Side-chain edits at a nanobody interface with a DUF6894 domain-containing protein

The surface that the nanobody covers consists mainly of a loop and a helical stretch of the target, a DUF6894 domain-containing protein from Methylobacteriaceae. All structures and changes in binding described here are computed predictions, and none is measured.

Target sequence: MPRFYFDVHDGVDICDEVGRELPDRAAVREEALGVAIKLLAAEAAEAKEMTLILTVRDQSGATPLKIRLVSQIEEG

Starting nanobody: QLQLVESGGGLVQAGGSMRLSCAASRNTYDASVGWHRQAPGKQRELVAKIYGDREYEADSVKGRFTISRDNTKNTVYLQMNSLKVEDTAVYYCAALELPRARRYWGQGTQVTVSS

Modelled complex:
Amino acid sequence: MPRFYFDVHDGVDICDEVGRELPDRAAVREEALGVAIKLLAAEAAEAKEMTLILTVRDQSGATPLKIRLVSQIEEG
Amino acid sequence: QLQLVESGGGLVQAGGSMRLSCAASRNTYDASVGWHRQAPGKQRELVAKIYGDREYEADSVKGRFTISRDNTKNTVYLQMNSLKVEDTAVYYCAALELPRARRYWGQGTQVTVSS
């Protein structure tokens, strides 16, 4: 089963050195989006603006998927 | 099942220095570990974080605060220099484990900067 790595940038570059085995690109997309949403939710309330970039990397070093999430809080 | 215990807080005069420690119950090499602070009546904000040898400090503390890690003690430090009254807050250690995106919080330690 192919192994994929989820690298994250949220002001700090965080490299996934472990990875996880996922059967296909649909599974990769679902898992990557779920992880990105959880990461954003954990920190978004602590800043008026946050950008989180999750990059999926495969074993060859190619990056078949990149997810960019943005949170913005405007107060009146 | 990661426990974080902060220490090193207390009272300090403006212009002074203080070092906070965050002791982890196990190795955190798979985690982004950081310091957040919450001043009275304010929302909590990220101050600094470290993953491996990669460091980030928020603009409000850049040049004054330095985050570091001692892997032999499973401890992350926040060196705070040139402290200002506005740095007064409860400082929390937090870890974010990848790839599960699991987040852990310490109890917090009070830092009070008097003029």
């Amino acid at each position: 089963m192919p192994r994929f790595y989820f690298d994250v940038h949220d002001g700090v570059d965080i490299c996934d050195e472990v990875g996880r085995e996922l059967p296909d690109r649909a599974a990769v997309r679902e898992e990557a989006l779920g992880v990105a949403i959880k990461l954003l939710a954990a920190e978004a309330a602590e800043a008026k603006e946050m950008t989180l970039i999750l990059t999926v990397r495969d074993q060859s070093g190619a990056t078949p998927l990149k997810i960019r999430l943005v949170s913005q809080i405007e107060e009146g | 099942q990661l426990q974080l215990v902060e220490s090193g807080g207390g009272l300090v005069q403006a212009g002074g220095s203080m070092r906070l420690s965050c002791a982890a119950s196990r190795n955190t090499y798979d985690a982004s570990v950081g310091w957040h602070r919450q001043a009275p009546g304010k929302q909590r904000e990220l101050v600094a974080k470290i993953y491996g040898d990669r460091e980030y400090e928020a603009d409000s503390v850049k040049g004054r605060f330095t985050i570091s890690r001692d892997n032999t003690k499973n401890t992350v430090y926040l060196q705070m220099n040139s402290l200002k009254v506005e740095d007064t807050a409860v400082y929390y250690c937090a870890a974010l484990e990848l790839p599960r995106a699991r987040r852990y919080w310490g109890q917090g330690t009070q830092v009070t900067v008097s003029s």

On the target, the loop portion runs from Asp10 to Cys15, and the helical portion includes Lys38, Leu39, Ala42, Glu43 and Glu46. Numbering is sequential along each chain and follows no antibody scheme. Each variant is made from, and compared with, the parent sequence, meaning the best design up to that point.

The first variant has serine in place of Arg103 in the nanobody's CDR3. The starting design cannot be placed reliably on the target, so the arginine has no assignable contacts. Upon this edit, the complex is predicted to form less readily. The variant's placement is also uncertain, leaving no structural explanation, and the arginine stays.

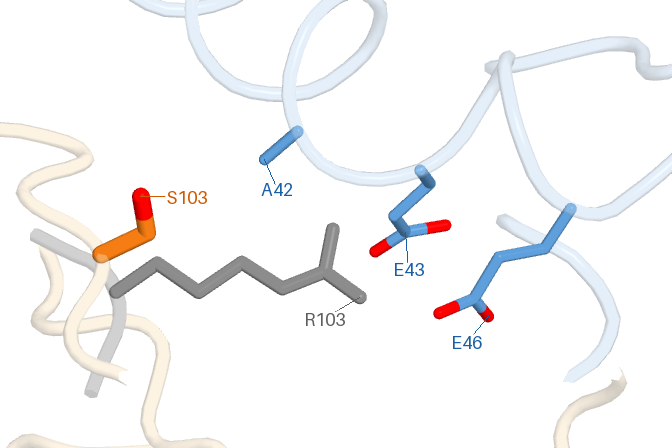
Serine in place of Arg103 is shown with target Ala42, Glu43 and Glu46; in all close-ups the old side chain is gray, the new one orange and target residues blue. The close-ups each come from a single predicted structure, whose polar contacts are dashed; the description keeps to bonds found in a majority of the models.

The next variant combines serine in place of Arg54 in CDR2 with glutamine in place of Pro99 in CDR3, again with no dependable contacts for the old residues. Its predicted binding surpasses that of the parent sequence, and both edits are carried forward. A defined pose emerges: Ser54 lies against target Val12 and Asp13 and hydrogen-bonds to the Asp13 backbone, while Gln99 hydrogen-bonds to target Asp16 and rests on Val18. Either edit could be responsible.

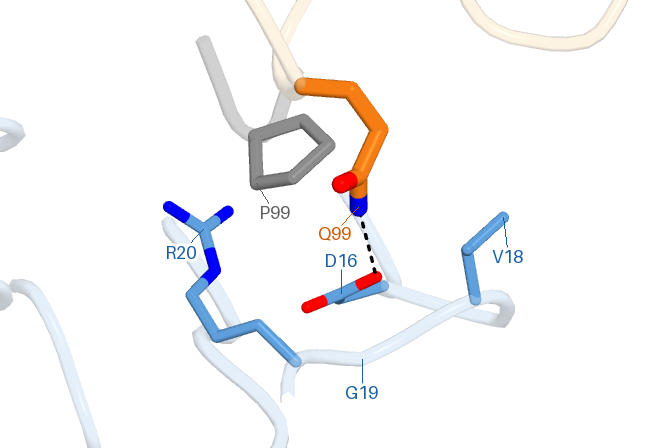
Glutamine in place of Pro99 is shown with target Asp16, Val18, Gly19 and Arg20.

Glutamate in place of Arg102 reverses the charge of a CDR3 residue that has no persistent contact with the target. In the prediction, this variant looks like an improvement, and the edit is kept. Glu102 makes no lasting contact either, so direct interactions do not explain the gain.

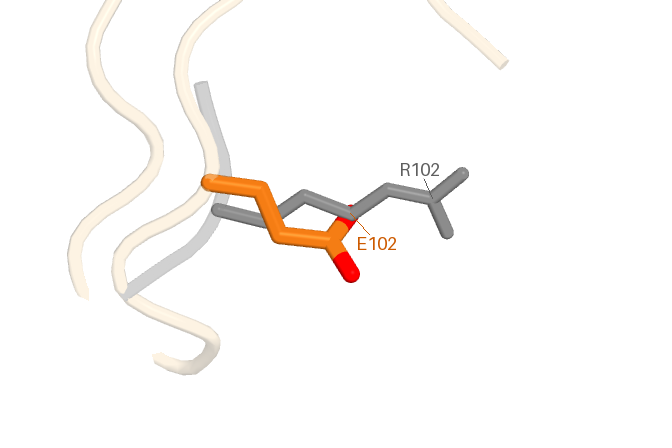
Glutamate in place of Arg102 is shown with no target residue near enough to draw.

Histidine in place of Lys49 alters a CDR2 residue that forms salt bridges with target Asp10 and Glu43, hydrogen-bonds to the Asp10 backbone and lies against Asp10 and Val12. With this edit, the complex is predicted to form far less readily. No reliable pose remains. Histidine is shorter and mostly uncharged, so it probably cannot link the acidic groups of the loop and helix.

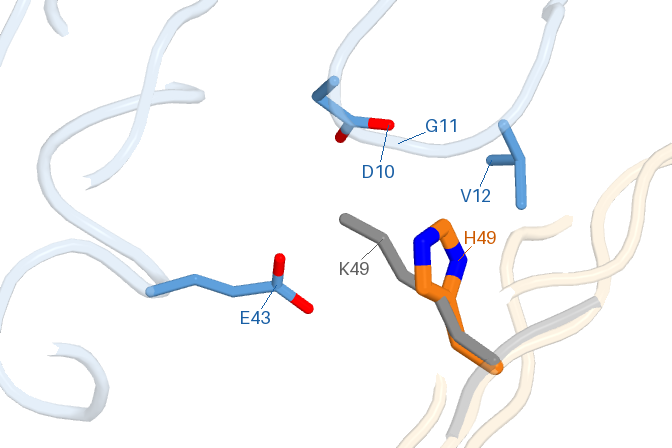
Histidine in place of Lys49 is overlaid on the earlier pose, with target Asp10, Gly11, Val12 and Glu43.

Another variant has tryptophan in place of Arg103. In the current parent sequence, this arginine hydrogen-bonds to the backbone of target Ala42, touches Ala42 and Glu43, and forms a salt bridge with Glu46. Computed binding far surpasses that of the parent sequence, and the edit is retained. Trp103 gives up the salt bridge but keeps the hydrogen bond and packing at target Ala42. Nanobody Leu96 moves its contact from target Leu39 to Glu43, and nanobody Trp105 gains one with target Glu46, although some other contacts lapse. The indole ring may suit this helix because it offers a hydrogen-bond donor on a broad, rigid surface.

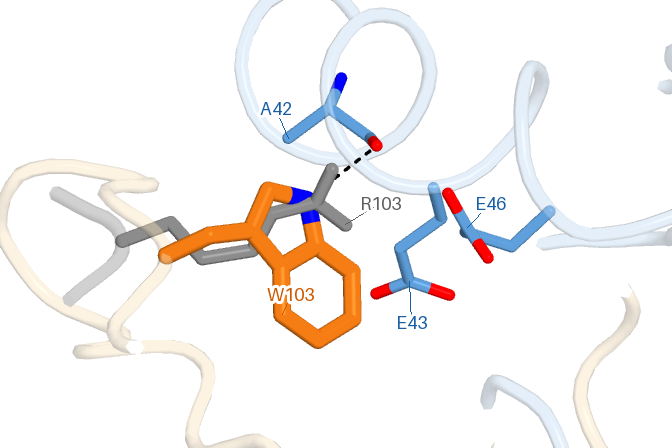
Tryptophan in place of Arg103 is shown with target Ala42, Glu43 and Glu46.

Phenylalanine in place of Ile50 comes together with aspartate in place of Glu55. Both original CDR2 residues graze target Val12, and the glutamate also brushes Gly11. The modelled variant looks like a large step backward. Neither new residue holds a target contact, and the pose shifts: target Glu46 pairs with nanobody Lys49 and loses its bonds to nanobody His36 and Arg44. The effect is probably indirect and cannot be assigned to one edit.

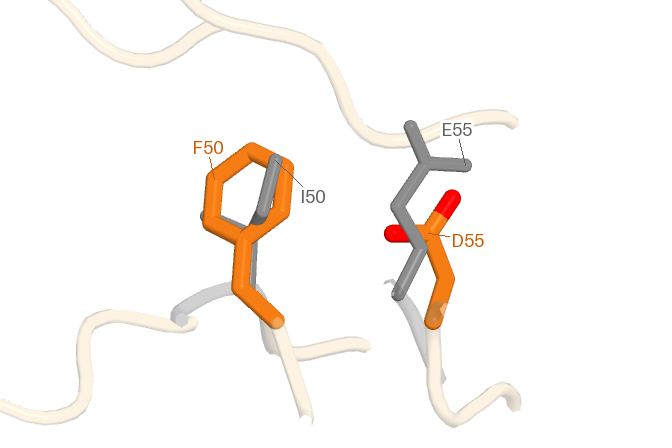
Phenylalanine in place of Ile50 and aspartate in place of Glu55 are shown with the old binder overlaid on the new pose and no target residue in range.

Leucine in place of Tyr56 changes a CDR2 side chain that rests on target Gly11. Upon this edit, the complex is expected to form less readily. Leu56 still meets that glycine, and nanobody Tyr51 adds a contact with target Asp13. A flat ring may cover the exposed backbone at a glycine better than a branched side chain does.

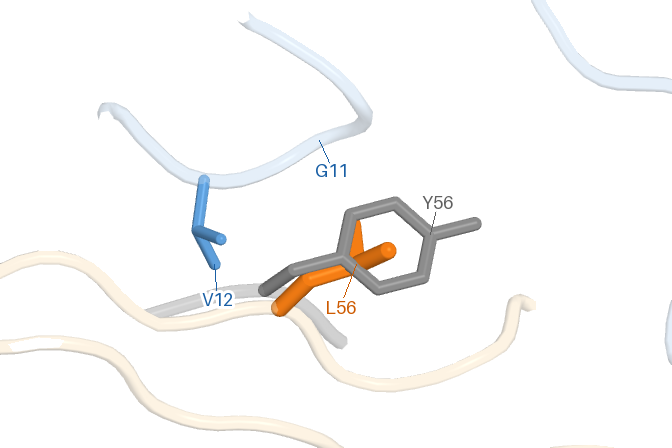
Leucine in place of Tyr56 is shown with target Gly11 and Val12.

Lysine in place of Gly52 adds a side chain at a CDR2 position with no regular target contact. Predicted binding resembles that of the parent sequence, which keeps its glycine. Lys52 does form a salt bridge with target Glu17, but the cost of desolvating and ordering the lysine may cancel the benefit.

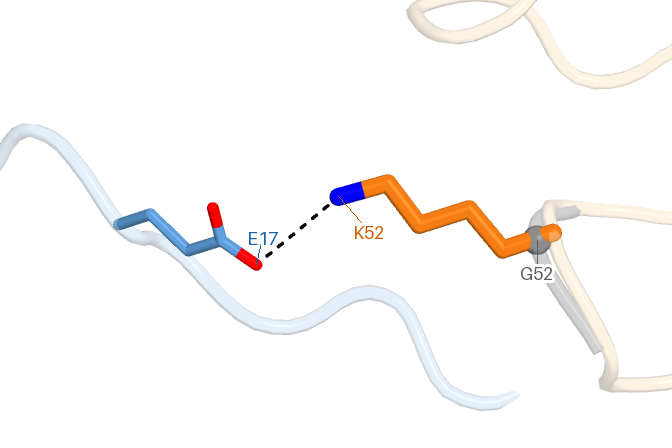
Lysine in place of Gly52 is shown with target Glu17.

Tyrosine in place of Ser54 enlarges the residue that sits against target Val12 and Asp13 and bonds to the Asp13 backbone. By prediction, this variant is a major setback. Tyr54 keeps only the contact with target Val12, and the pose shifts. Nanobody Lys49 loses its hydrogen bond to target Asp10, and nanobody Arg44 and Leu46 lose their bonds to target Glu46. The ring is probably too bulky for this close approach to the loop.

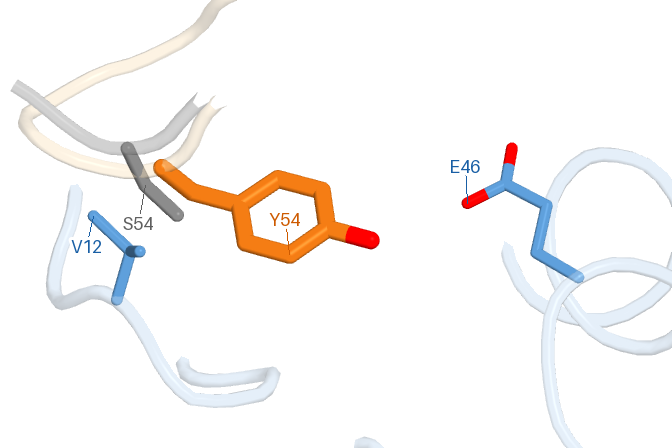
Tyrosine in place of Ser54 is shown with target Val12 and Glu46, the old binder overlaid on the new pose.

Aspartate in place of Ser54 puts a compact, charged residue at the same site beside target Val12 and Asp13. With this edit, the modelled complex forms far less readily. Asp54 preserves the hydrogen bond to the backbone, but its carboxylate lies close to that of target Asp13. Repulsion is the likely cause, which suggests that the position favors a side chain that is neutral as well as small.

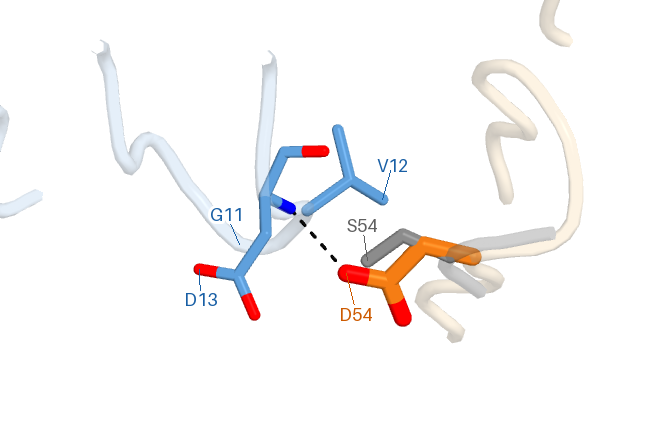
Aspartate in place of Ser54 is shown with target Gly11, Val12 and Asp13.

The next variant has leucine in place of Lys49 and lysine in place of Leu96. The original lysine bridges target Asp10 and Glu43, and the original leucine, in CDR3, leans on that same glutamate. Predicted binding trails that of the parent sequence by a wide margin. The nanobody can no longer be placed with confidence. A charge at position 96 apparently does not substitute for one at 49, though this variant does not separate the edits.

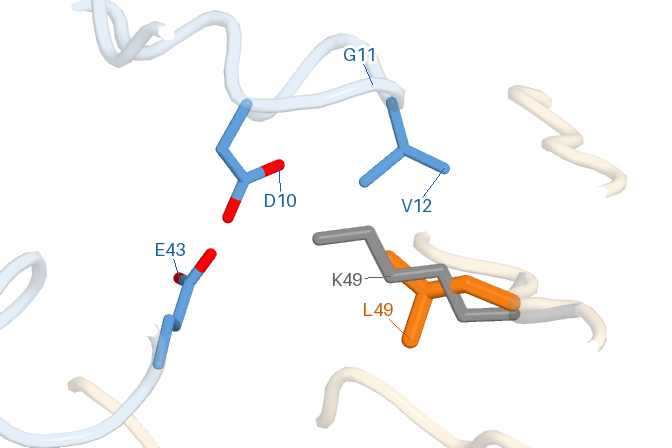
Leucine in place of Lys49 is overlaid on the earlier pose, with target Asp10, Gly11, Val12 and Glu43.

Leucine in place of Trp103 exchanges the ring that covers target Ala42 and bonds to its backbone for an aliphatic group. In the computation, the variant looks like a large step backward. Leu103 still touches the alanine but has no side-chain donor, and the backbone hydrogen bond between nanobody Leu46 and target Glu46 also disappears. A few contacts gained elsewhere do not compensate, so hydrophobicity alone seems insufficient here.

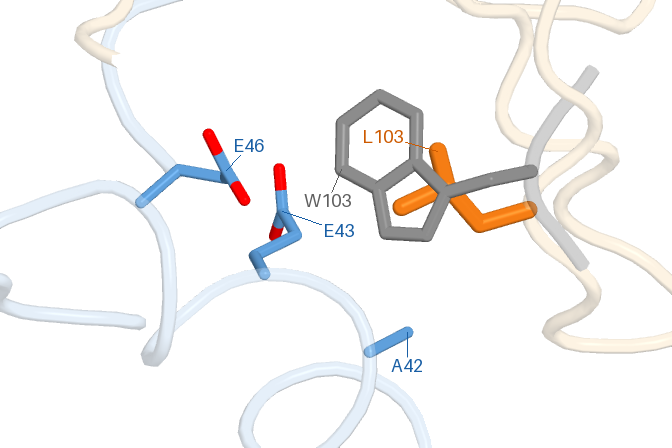
Leucine in place of Trp103 is shown with target Ala42, Glu43 and Glu46.

Lysine in place of Tyr51 is paired with phenylalanine in place of Leu98. The CDR2 tyrosine covers target Val12 and Ile14, and the CDR3 leucine also meets Ile14. Upon these edits, the complex is predicted to form far less readily. Lys51 leaves target Ile14 and forms salt bridges with Asp10 and Glu43, while Phe98 touches target Ile14 and Leu39. The pose shifts, and nanobody His36 and Arg44 lose their hold on target Glu46. The new pairings may come at the expense of the original fit, with either edit possibly responsible.

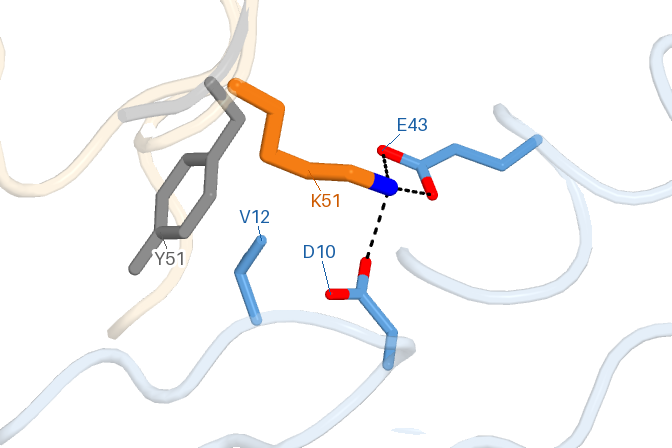
Lysine in place of Tyr51 is shown with target Asp10, Val12 and Glu43, the old binder overlaid on the new pose.

Phenylalanine in place of Ile50 is next combined with asparagine in place of Tyr51. The isoleucine only skims target Val12, whereas the tyrosine lies on Val12 and Ile14. Computed binding trails that of the parent sequence. The nanobody adopts a different pose, in which Phe50 has no stable contact and Asn51 merely brushes target Asp10, Val12 and Glu43. Loss of aromatic cover over the loop is a plausible cause, but the phenylalanine may contribute too.

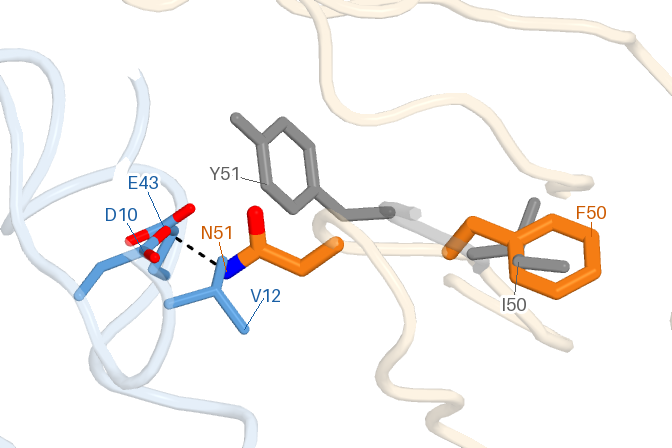
Phenylalanine in place of Ile50 and asparagine in place of Tyr51 are shown with target Asp10, Val12 and Glu43, the old binder overlaid on the new pose.

Leucine in place of Lys49, now as a single edit, changes the partner of target Asp10, Val12 and Glu43. The variant looks far poorer in the prediction, and no dependable pose is found. This edit therefore suffices for a large loss without any change at nanobody position 96. Leucine could in principle pack against the valine, so the missing charge and hydrogen bond probably matter most.

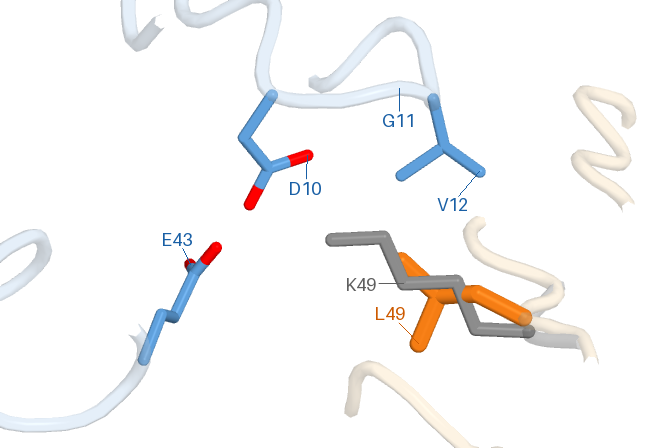
Leucine in place of Lys49 is laid onto the earlier pose beside target Asp10, Gly11, Val12 and Glu43.

Threonine in place of Ser32 adds a methyl group to a CDR1 residue in marginal contact with target Val12. With this edit, the complex is predicted to form more readily, and the variant becomes the parent sequence. Thr32 lightly touches target Ile14 as well as Val12. The methyl may improve the fit against this nonpolar patch, although such faint contacts make the explanation tentative.

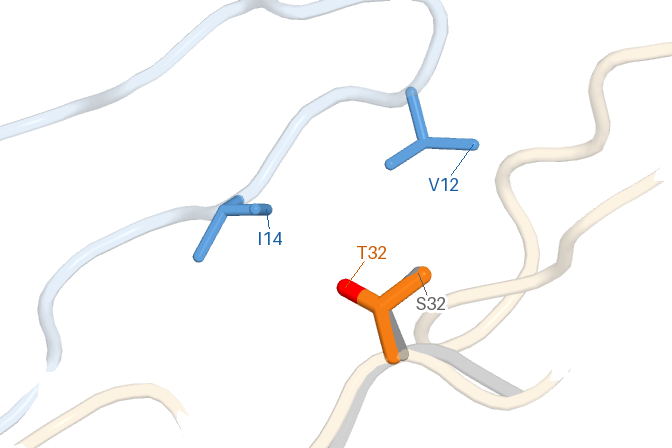
Threonine in place of Ser32 is shown with target Val12 and Ile14.

Aspartate in place of Ser54 is then combined with threonine in place of Trp103. The serine engages target Val12 and Asp13, and the tryptophan, still bonded to the backbone of target Ala42, now rests on both Ala42 and Glu46. Predicted binding falls far behind that of the parent sequence. Asp54 again brings its charge near target Asp13, Thr103 scarcely reaches target Ala42, and nanobody Trp105 parts from target Glu46. The aspartate was already costly alone, so the threonine's share is unclear.

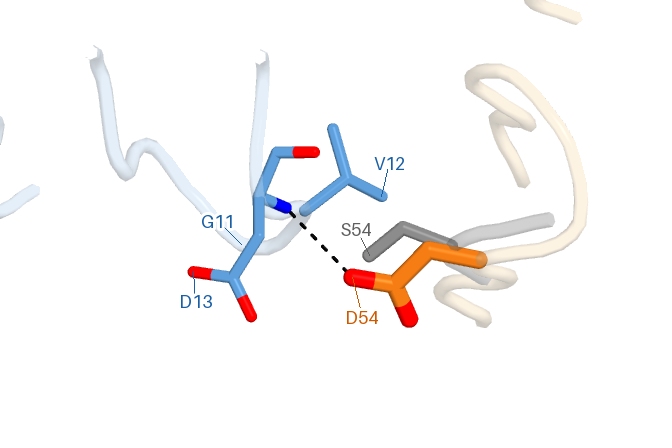
Aspartate in place of Ser54 is drawn beside target Gly11, Val12 and Asp13.

Arginine in place of Gln99 and glycine in place of Arg100 alter neighboring CDR3 residues that, in this parent sequence, only graze target Lys38. The modelled variant looks like a step backward. The Gly100 backbone hydrogen-bonds to target Lys38, but Arg99 approaches the like-charged target Arg20, and nanobody Trp105 loses contact with target Glu46. Repulsion, added loop flexibility from the glycine, or both could account for the result.

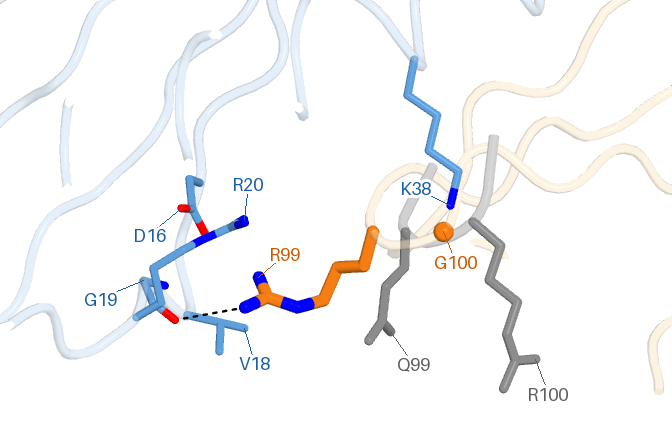
Arginine in place of Gln99 and glycine in place of Arg100 are shown with target Asp16, Val18, Gly19, Arg20 and Lys38.

Leucine in place of Lys49 is also made in the parent sequence carrying Thr32, where the lysine still touches target Val12 and bridges Asp10 and Glu43. Upon this edit, the complex is expected to form far less readily. Once more there is no trustworthy pose, which suggests that the threonine does not relieve the dependence on this lysine.

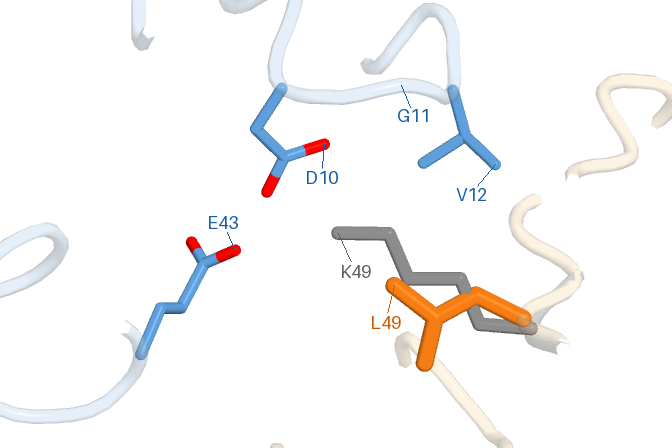
Leucine in place of Lys49 is superimposed on the earlier pose, with target Asp10, Gly11, Val12 and Glu43.

The best design overall has threonine in place of Ser32, serine in place of Arg54, glutamine in place of Pro99, glutamate in place of Arg102 and tryptophan in place of Arg103. Its predicted binding far surpasses that of the starting nanobody, and its interface is modelled with confidence.

Final nanobody: QLQLVESGGGLVQAGGSMRLSCAASRNTYDATVGWHRQAPGKQRELVAKIYGDSEYEADSVKGRFTISRDNTKNTVYLQMNSLKVEDTAVYYCAALELQRAEWYWGQGTQVTVSS

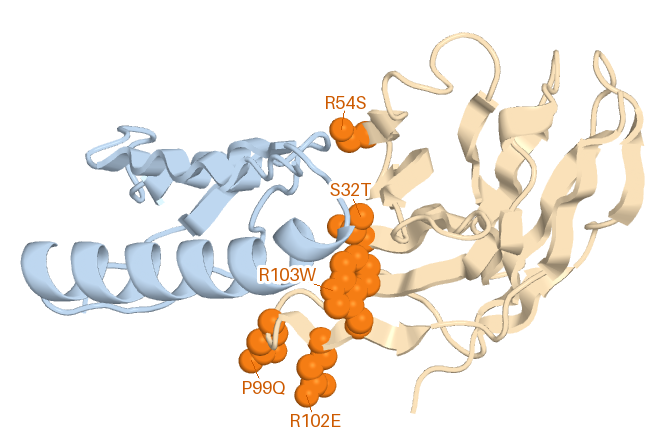
The whole final complex is shown with the target pale blue, the nanobody pale orange and the side chains that differ from the start as orange spheres.

Against the target loop, the predictions favor a long, positively charged side chain at nanobody position 49, where lysine joins target Asp10 to Glu43 on the helix. They favor a small, neutral hydrogen-bonding residue at position 54, beside target Asp13. Nonpolar cover completes this side, with nanobody Tyr51 over target Val12 and Ile14, nanobody Leu98 on target Ile14, the ring of nanobody Tyr56 on target Gly11, and threonine nearby at position 32.

Against the helix, they favor tryptophan at position 103, which both covers target Ala42 and bonds to its backbone. Nanobody Leu96 and Ala101 add packing, and framework residues His36, Arg44, Leu46 and Trp105 surround target Glu46. The predictions disfavor removing the charge at position 49, placing bulk or negative charge at 54, and exchanging the ring at 56 or 103 for leucine. An extra salt bridge is no assurance of better predicted binding, particularly when it comes with a shift that separates the framework from target Glu46.